Substitutions in a minibinder for very short patch repair endonuclease

We begin with a helical minibinder of 93 residues that has no reliably predicted way of sitting on its target, very short patch repair endonuclease. Every structure and verdict here comes from computation, not from an assay.

Starting binder: QLSVKDDDEGSGAGAYKGYSTDERISMILKRLMAIREEADSKKRDKQLKELMKELKGSKKDFDLASDAAKALAGKIFKHRDEKILKKFKKLLQ

Target: MDVFDKEKRSAVMSRIRSKDTKPEMIVRRYLYSRGYRYMKNVKRLPGTPDIVLKKYGIVIFIHGCFWHGHSDSHMPHSNVEFWERKISRNRRRDECNKEALKKMGWKVMTIWECQLKPSVRRQTLLEMEYLINRSYLERFR

Modelled complex:
């Protein structure tokens, strides 16, 4: 049992629990409630990142586990060759986009759909925020 | 992948000895975020005092980290714990 699930008073967490939402909206609402400014779905950047934190130099992709080949996803039993091809193509495209963004000077963060399930969501969002602030602090080195 | 050392947390002096600057900054950031999420105000104040004591006792090791901790505290406590933020900033000056 997680002692921290009695949220209490974090207006942040209560806004997130208002209803079932798409993974990207869960992340966006968390960032907004914590005062982070971001752009969404920026088409001019490789891969059209779901979230761009310009002040921090960070782009965030929020990936469905199946379509992007996350190791914890279930593979269909039929048409294995078709699905393996499609997922492999998505993985190659994701890697190309990531490398292009890194060459442009961006830090690239990926959040998988399974990491946003209710049981682990709070931990994932806090770790995301940790990494964002860690990146911001690098200017003090 | 995680290298955790529970025994090194015993005293304020030397609490950050043996860690790189990056590791020290990361430890401070994680502590500040955990303090922010603590719902009990008495526990929050105690945890913050413990962190401030560790930072004060490790000043030589933390010239850069002190500035980082000050900036980070300002971003993390901005909306909820203004009194704690003021105490923390004053200690680090």
């Amino acid at each position: 049992m997680d002692v921290f699930d009695k949220e209490k008073r974090s207006a942040v967490m209560s806004r997130i629990r208002s209803k079932d939402t798409k993974p990207e909206m869960i992340v966006r609402r968390y960032l907004y409630s914590r005062g982070y400014r971001y752009m969404k779905n920026v088409k001019r950047l490789p891969g059209t990142p779901d979230i761009v934190l310009k002040k921090y130099g960070i782009v965030i992709f929020i990936h469905g586990c199946f379509w992007h080949g996350h190791s914890d996803s279930h593979m269909p039993h039929s048409n294995v060759e078709f699905w393996e091809r499609k997922i492999s193509r998505n993985r190659r495209r994701d890697e190309c986009n990531k490398e292009a963004l890194k060459k442009m000077g961006w830090k690239v963060m990926t959040i998988w759909e399974c990491q946003l399930k209710p049981s682990v969501r709070r931990q994932t969002l806090l770790e995301m925020e940790y990494l964002i602030n860690r990146s911001y602090l690098e200017r003090f080195r | 992948q995680l290298s955790v050392k529970d025994d090194d947390e015993g005293s304020g002096a030397g609490a950050y000895k043996g860690y790189s600057t990056d590791e020290r900054i990361s430890m401070i950031l994680k502590r500040l975020m955990a303090i922010r999420e603590e719902a009990d105000s008495k526990k929050r104040d105690k945890q913050l005092k413990e962190l401030m004591k560790e930072l004060k006792g490790s000043k030589k090791d933390f010239d850069l980290a002190s500035d980082a901790a000050k900036a980070l505290a300002g971003k993390i406590f901005k909306h909820r714990d203004e009194k704690i933020l003021k105490k923390f900033k004053k200690l680090l000056q």

Each mutant is made from, and compared with, the best design so far, which we call the incumbent.

The first mutant carries G18K, replacing a loop glycine that has no definable target contact. The calculation finds little difference. The binder still has no settled position with lysine there, so we keep the starting design.

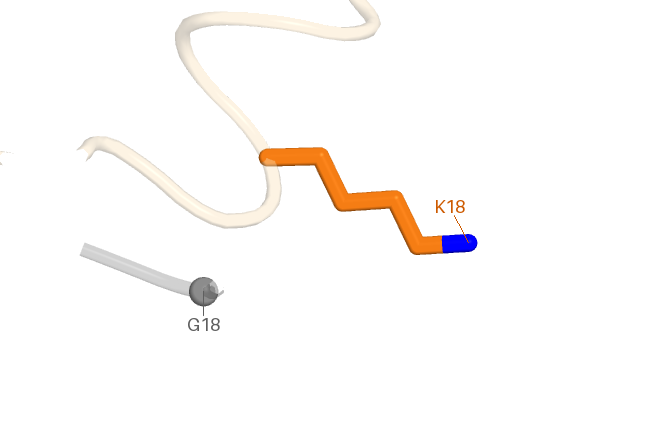
G18K, with no target residue near enough to draw; close-ups show old side chains in gray, new ones in orange and target residues in blue. These views use one predicted model apiece and draw its polar contacts as dashes; only those that persist from model to model count as bonds in the text.

L29D puts an acid in place of a helix 1 leucine, likewise without a known partner. This mutant is disfavored. Its placement remains uncertain, so contacts cannot tell us why.

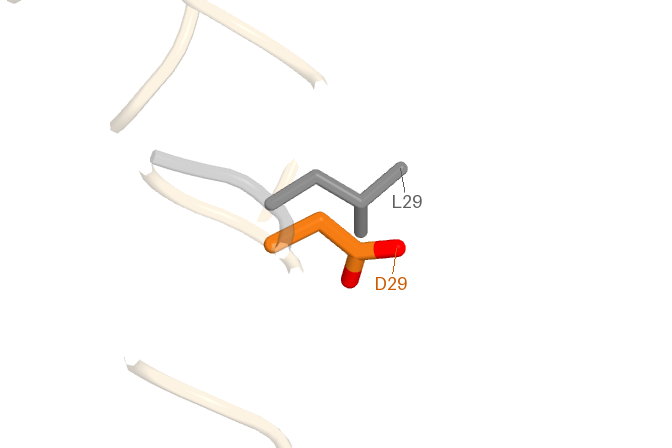
L29D, with no target residue within drawing range.

Now we combine I25M and S26D in helix 1 with D67L in helix 3. None of the old residues has an assignable contact. The mutant is predicted to bind far more tightly and becomes the incumbent, with a defined position on the target. Its Met25 lies against target Arg134, Leu137 and Arg141, and its Leu67 meets target Phe140. Its Asp26 forms a hydrogen bond with target Tyr130 and a salt bridge with Arg134. Nonpolar contact beside a matched charge pair probably anchors the binder, though we cannot divide the credit among the substitutions.

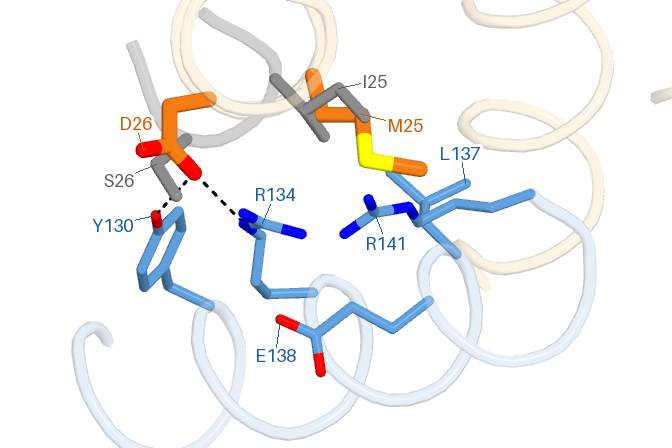
I25M and S26D with target Tyr130, Arg134, Leu137, Glu138 and Arg141.

D81A and F88Y change two helix 4 residues that have no consistent contact with the target. The calculation favors the pair, and both are carried forward. Neither new residue engages the target steadily either. Elsewhere, target Leu137 gains contact with binder Leu67 and loses it with Leu29, while binder Lys78 approaches the like charge of target Lys55. The benefit may be indirect, since the contacts offer no clear explanation.

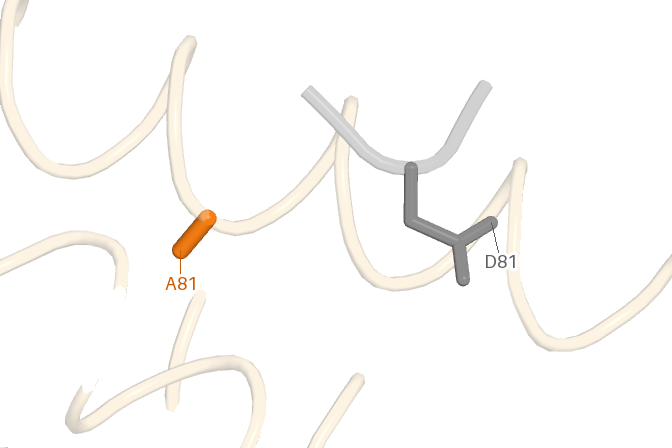
D81A, with no target residue close enough to show.

K30V shortens a helix 1 lysine that rests against target Tyr130. Predicted binding is far weaker, and the binder loses its defined placement. Lysine has a long hydrocarbon stem that can lie along an aromatic ring. Valine is short, branches next to the backbone and suits helices less well, any of which could matter here.

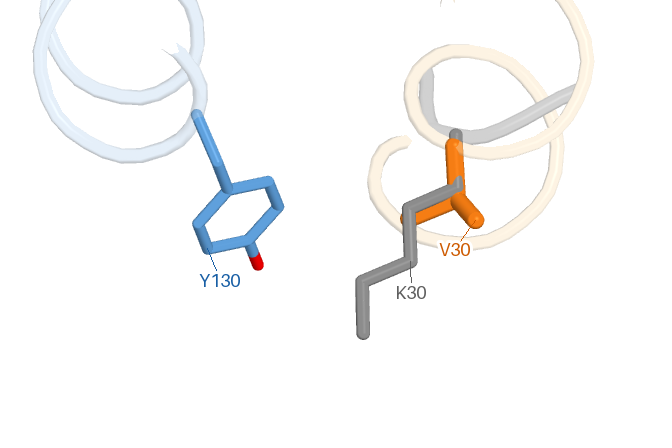
K30V beside target Tyr130.

The next mutant joins D22Q, E37M and A73Y. In helix 1, Asp22 forms salt bridges with target Arg134 and Arg141, as Glu37 does with target Arg34. The binder's loop residue Ala73 sits against target Gly35 and Tyr36. The combination is strongly disfavored, and no reliable arrangement emerges. Removing two acids forfeits their salt bridges, and tyrosine may crowd the loop site, but these effects cannot be separated.

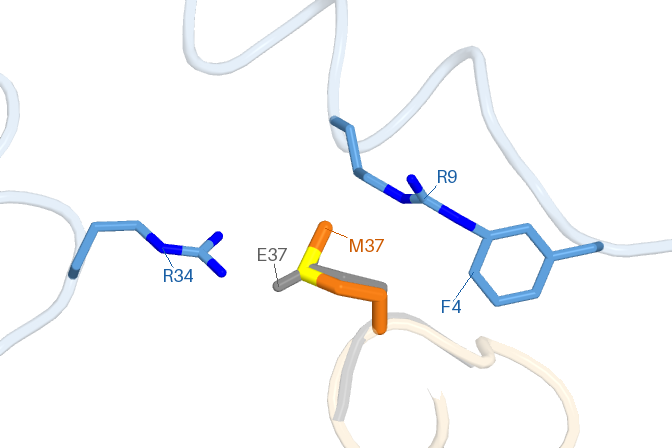
E37M, overlaid on the incumbent's pose, with target Phe4, Arg9 and Arg34.

M33I and A73I introduce two isoleucines. Met33 in helix 1 touches target Glu129 and Tyr130, while Ala73 touches target Gly35 and Tyr36. This mutant is predicted to bind more weakly. Ile33 keeps only Tyr130, and Ile73 has no lasting partner. The binder shifts, gaining contacts around target Leu137, Phe140 and Arg141 but losing the backbone hydrogen bonds from its Lys70 and Ala71 to target Lys55 and Tyr56. One or both branched side chains may fit the original arrangement poorly.

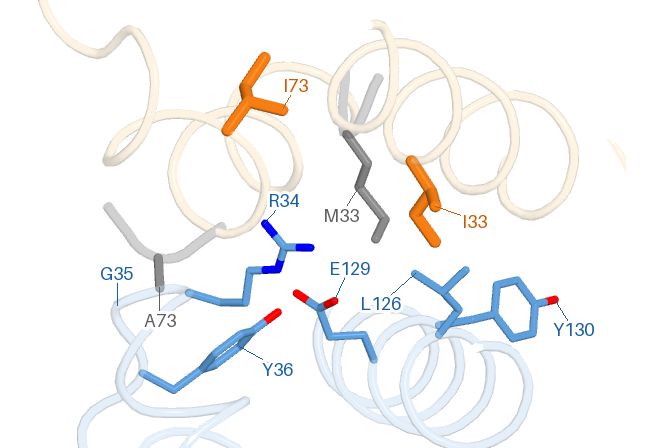
M33I and A73I with target Arg34, Gly35, Tyr36, Leu126, Glu129 and Tyr130.

L64I moves the branch point of a helix 3 side chain that only grazes target Leu137. The substitution is favored by the calculation and joins the incumbent. Ile64 rests on target Phe140, and binder Thr21 and Met25 now reach that ring too. Some contacts lapse, and binder Asp22 comes near the like charge of target Glu138, but a closer fit around Phe140 seems to outweigh those costs.

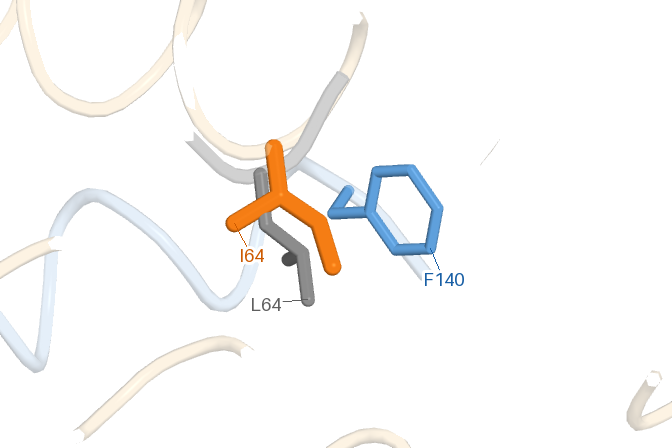
L64I beside target Phe140.

A71W enlarges a helix 3 alanine that nestles against target Asn133 and Tyr136 and makes a backbone hydrogen bond to Tyr56. The calculation disfavors it by a wide margin. Trp71 touches target Lys55 and Tyr136, with a hydrogen bond to the latter, but the binder moves, and its Thr21, Met25 and Lys60 all leave Phe140. The bulky indole apparently makes its own contacts at the expense of the wider fit.

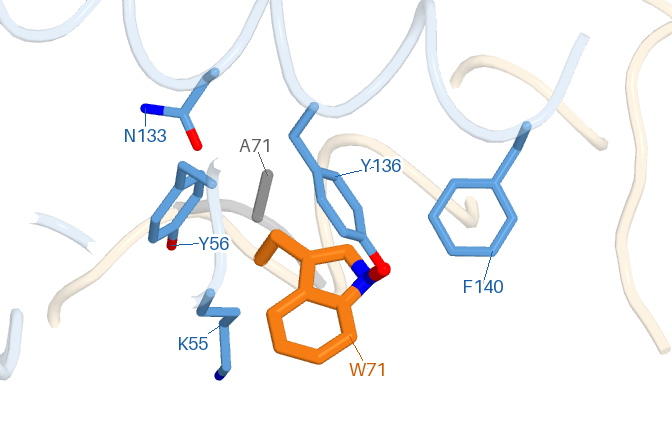
A71W with target Lys55, Tyr56, Asn133, Tyr136 and Phe140.

I64L and L67D restore two starting residues in helix 3. Ile64 touches target Phe140, and Leu67 lies among target Tyr136, Leu137, Arg139 and Phe140. Binding is predicted to be much weaker. Leu64 holds no steady contact, Asp67 merely brushes Leu137, and binder Thr21 and Met25 lose Phe140. We have already seen isoleucine preferred at 64, and placing a carboxylate on a largely nonpolar patch probably adds to the cost.

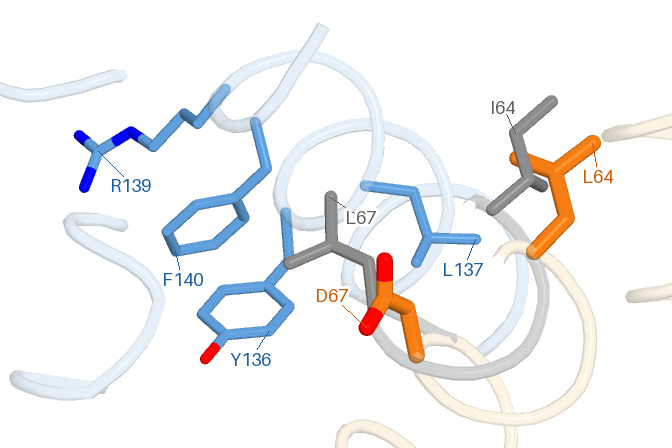
I64L and L67D with target Tyr136, Leu137, Arg139 and Phe140.

K30Y and I64W place aromatic rings where the binder meets target Tyr130 and Phe140, respectively. The mutant is heavily disfavored and can no longer be placed with confidence. Aromatic rings can stack, but they need room and a suitable angle, which one or both sites may lack.

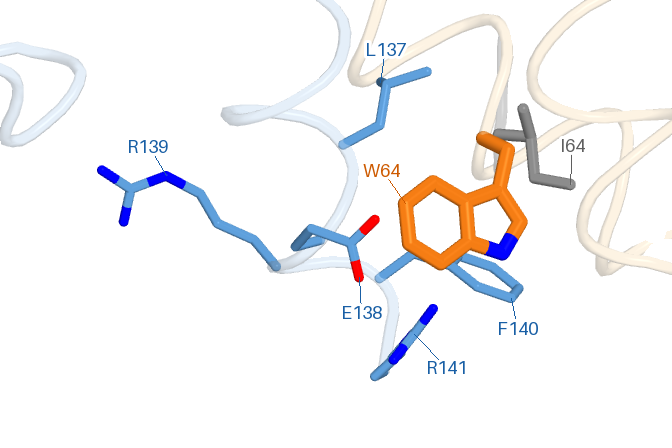
I64W, overlaid on the incumbent's pose, with target Leu137, Glu138, Arg139, Phe140 and Arg141.

L72V trims a loop leucine in glancing contact with target Lys55, Tyr56 and Asn133. Predicted binding is essentially unchanged, and the incumbent stays. Val72 makes a backbone hydrogen bond to Asn133 without evident benefit. Leucine's extra carbon probably contributes little here.

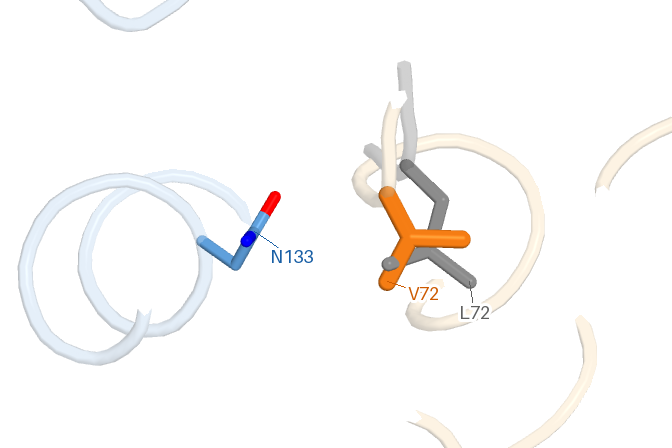
L72V beside target Asn133.

L67D and A71K put two charges into helix 3. Leu67 contacts target Tyr136, Leu137, Arg139 and Phe140, while Ala71 contacts target Tyr56, Asn133 and Tyr136. The calculation disfavors this pair. Asp67 forms a salt bridge with Arg139 and still touches Phe140, whereas Lys71 lies on Tyr136 near the positive charges of target Lys55 and Arg139. Binder Lys70 also loses its backbone hydrogen bond. Reduced nonpolar contact and charge repulsion plausibly outweigh the gains.

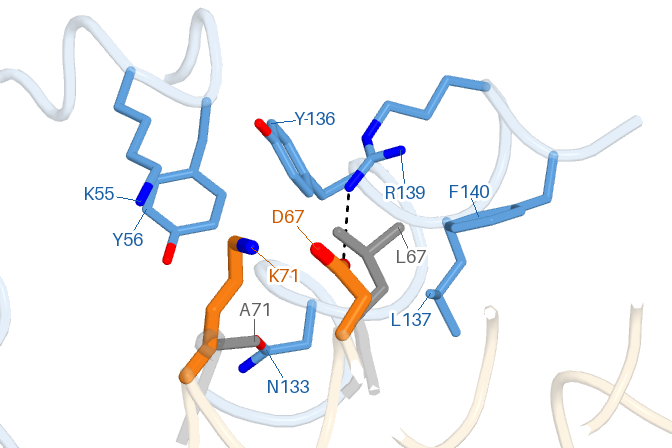
L67D and A71K with target Lys55, Tyr56, Asn133, Tyr136, Leu137, Arg139 and Phe140.

I64K and A73N replace the isoleucine on target Phe140 and the alanine against target Gly35 and Tyr36. The prediction is for far weaker binding. Asn73 forms a hydrogen bond with the backbone of Gly35, but Lys64 finds no regular partner, and binder Thr21 and Met25 come away from Phe140. Disruption around that ring is a likely cause, although neither substitution is tested alone.

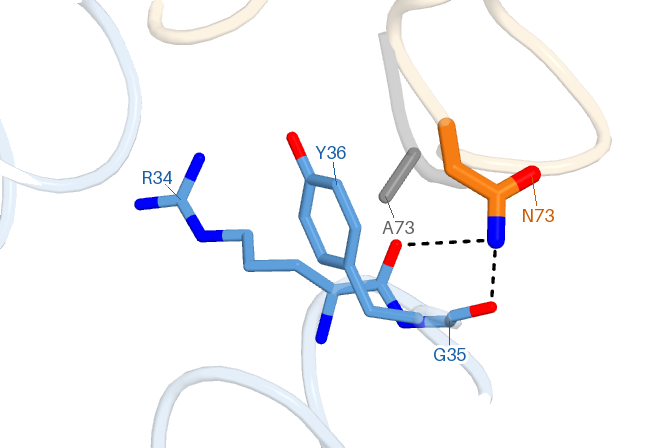
A73N with target Arg34, Gly35 and Tyr36.

D22S now accompanies I64L and L67D. Binder Asp22 pairs with target Arg134 and Arg141 near Glu138, while Ile64 and Leu67 cover the patch around target Phe140. This mutant is strongly disfavored. Ser22 offers a hydrogen bond to Arg134 in place of the salt bridges, Leu64 disengages, and Asp67 scarcely reaches target Leu137. The two helix 3 substitutions are very costly without D22S, so we learn little about serine itself.

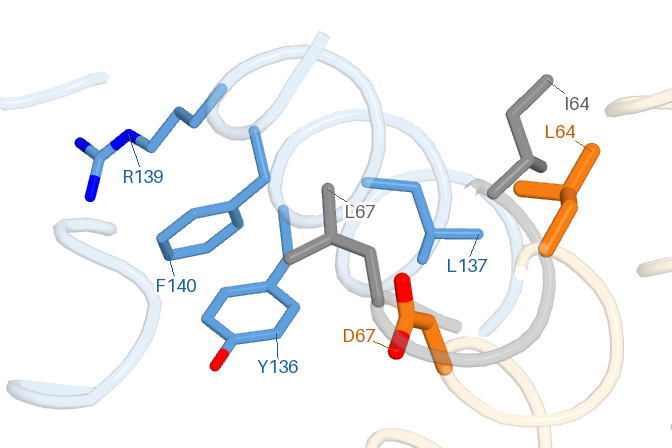
The I64L and L67D substitutions of this mutant with target Tyr136, Leu137, Arg139 and Phe140.

K30I returns to the helix 1 lysine lying against target Tyr130. The mutant is predicted to bind more weakly. Ile30 still touches Tyr130, so the contacts alone do not explain the drop. Isoleucine and valine both remove the charge and branch next to the backbone, which suggests that this position prefers a flexible, charged or helix-friendly residue.

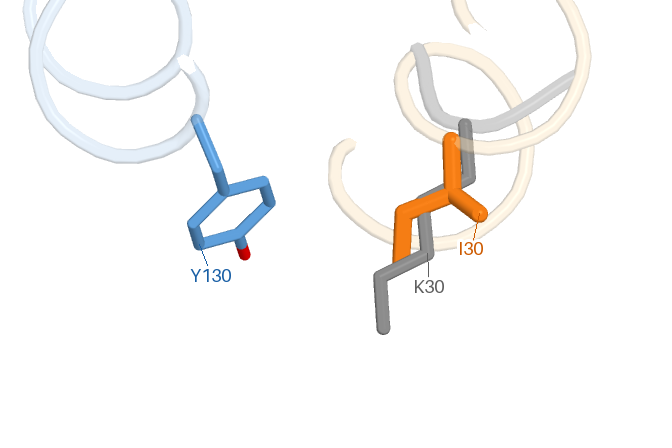
K30I beside target Tyr130.

D26E, E37D and A73S each alter a side chain modestly. Binder Asp26 bonds to target Tyr130 and Arg134, Glu37 pairs with target Arg34, and Ala73 meets target Gly35 and Tyr36. The calculation has no clear preference, so the incumbent stands. Glu26 leans on Tyr130 without the former polar bonds, and Asp37 retains the salt bridge. Ser73 keeps alanine's contacts and adds a hydrogen bond to the backbone of Arg34. Each change may be tolerated, or gains and losses may cancel.

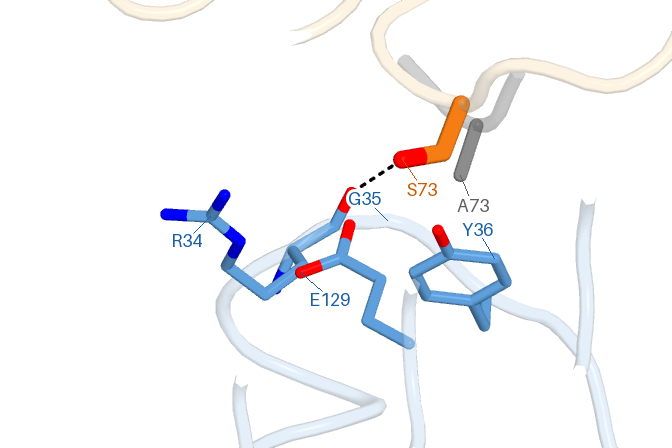
A73S with target Arg34, Gly35, Tyr36 and Glu129.

The best design overall is therefore the incumbent established by L64I. It carries I25M, S26D, L64I, D67L, D81A and F88Y, has a confidently modelled interface, and is predicted to bind far more tightly than the starting design.

Final binder: QLSVKDDDEGSGAGAYKGYSTDERMDMILKRLMAIREEADSKKRDKQLKELMKELKGSKKDFDIASLAAKALAGKIFKHRAEKILKKYKKLLQ

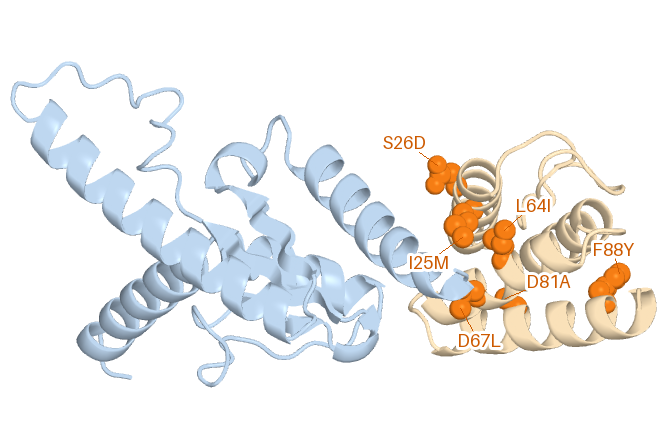
The final complex, with the target in pale blue, the binder in pale orange and side chains that differ from the start as orange spheres.

What does this target want from a binder? The predictions favor helices 1 and 3 gripping the target helix that runs through Glu129 to Phe140. Medium-sized nonpolar side chains, binder Met25, Ile64 and Leu67, gather around target Phe140 together with Thr21. Shape matters here, since isoleucine outperforms leucine at 64 in a direct comparison. Farther along, binder Leu29, Lys30 and Met33 lie against target Tyr130, with lysine preferred over valine or isoleucine at 30.

Around these contacts, the favored design sets acids opposite target arginines: Asp22 against Arg134 and Arg141, Asp26 against Arg134, and Glu37 against Arg34. It stays small at binder positions 71 and 73, with alanine at the first and alanine, or perhaps serine, at the second, and it keeps the backbone hydrogen bonds to target Lys55 and Tyr56. Binder Ala81 and Tyr88 are favored as a pair, for reasons that remain unclear.

The predictions argue against tryptophan at 71. Less directly, because the evidence comes from combined substitutions, they also argue against charges at 64, 67 or 71, bulky rings at 30 or 64, large side chains at 73, and removing the acids at 22 and 37. In these mutants, a new hydrogen bond or salt bridge does not make up for a loosened fit around target Phe140.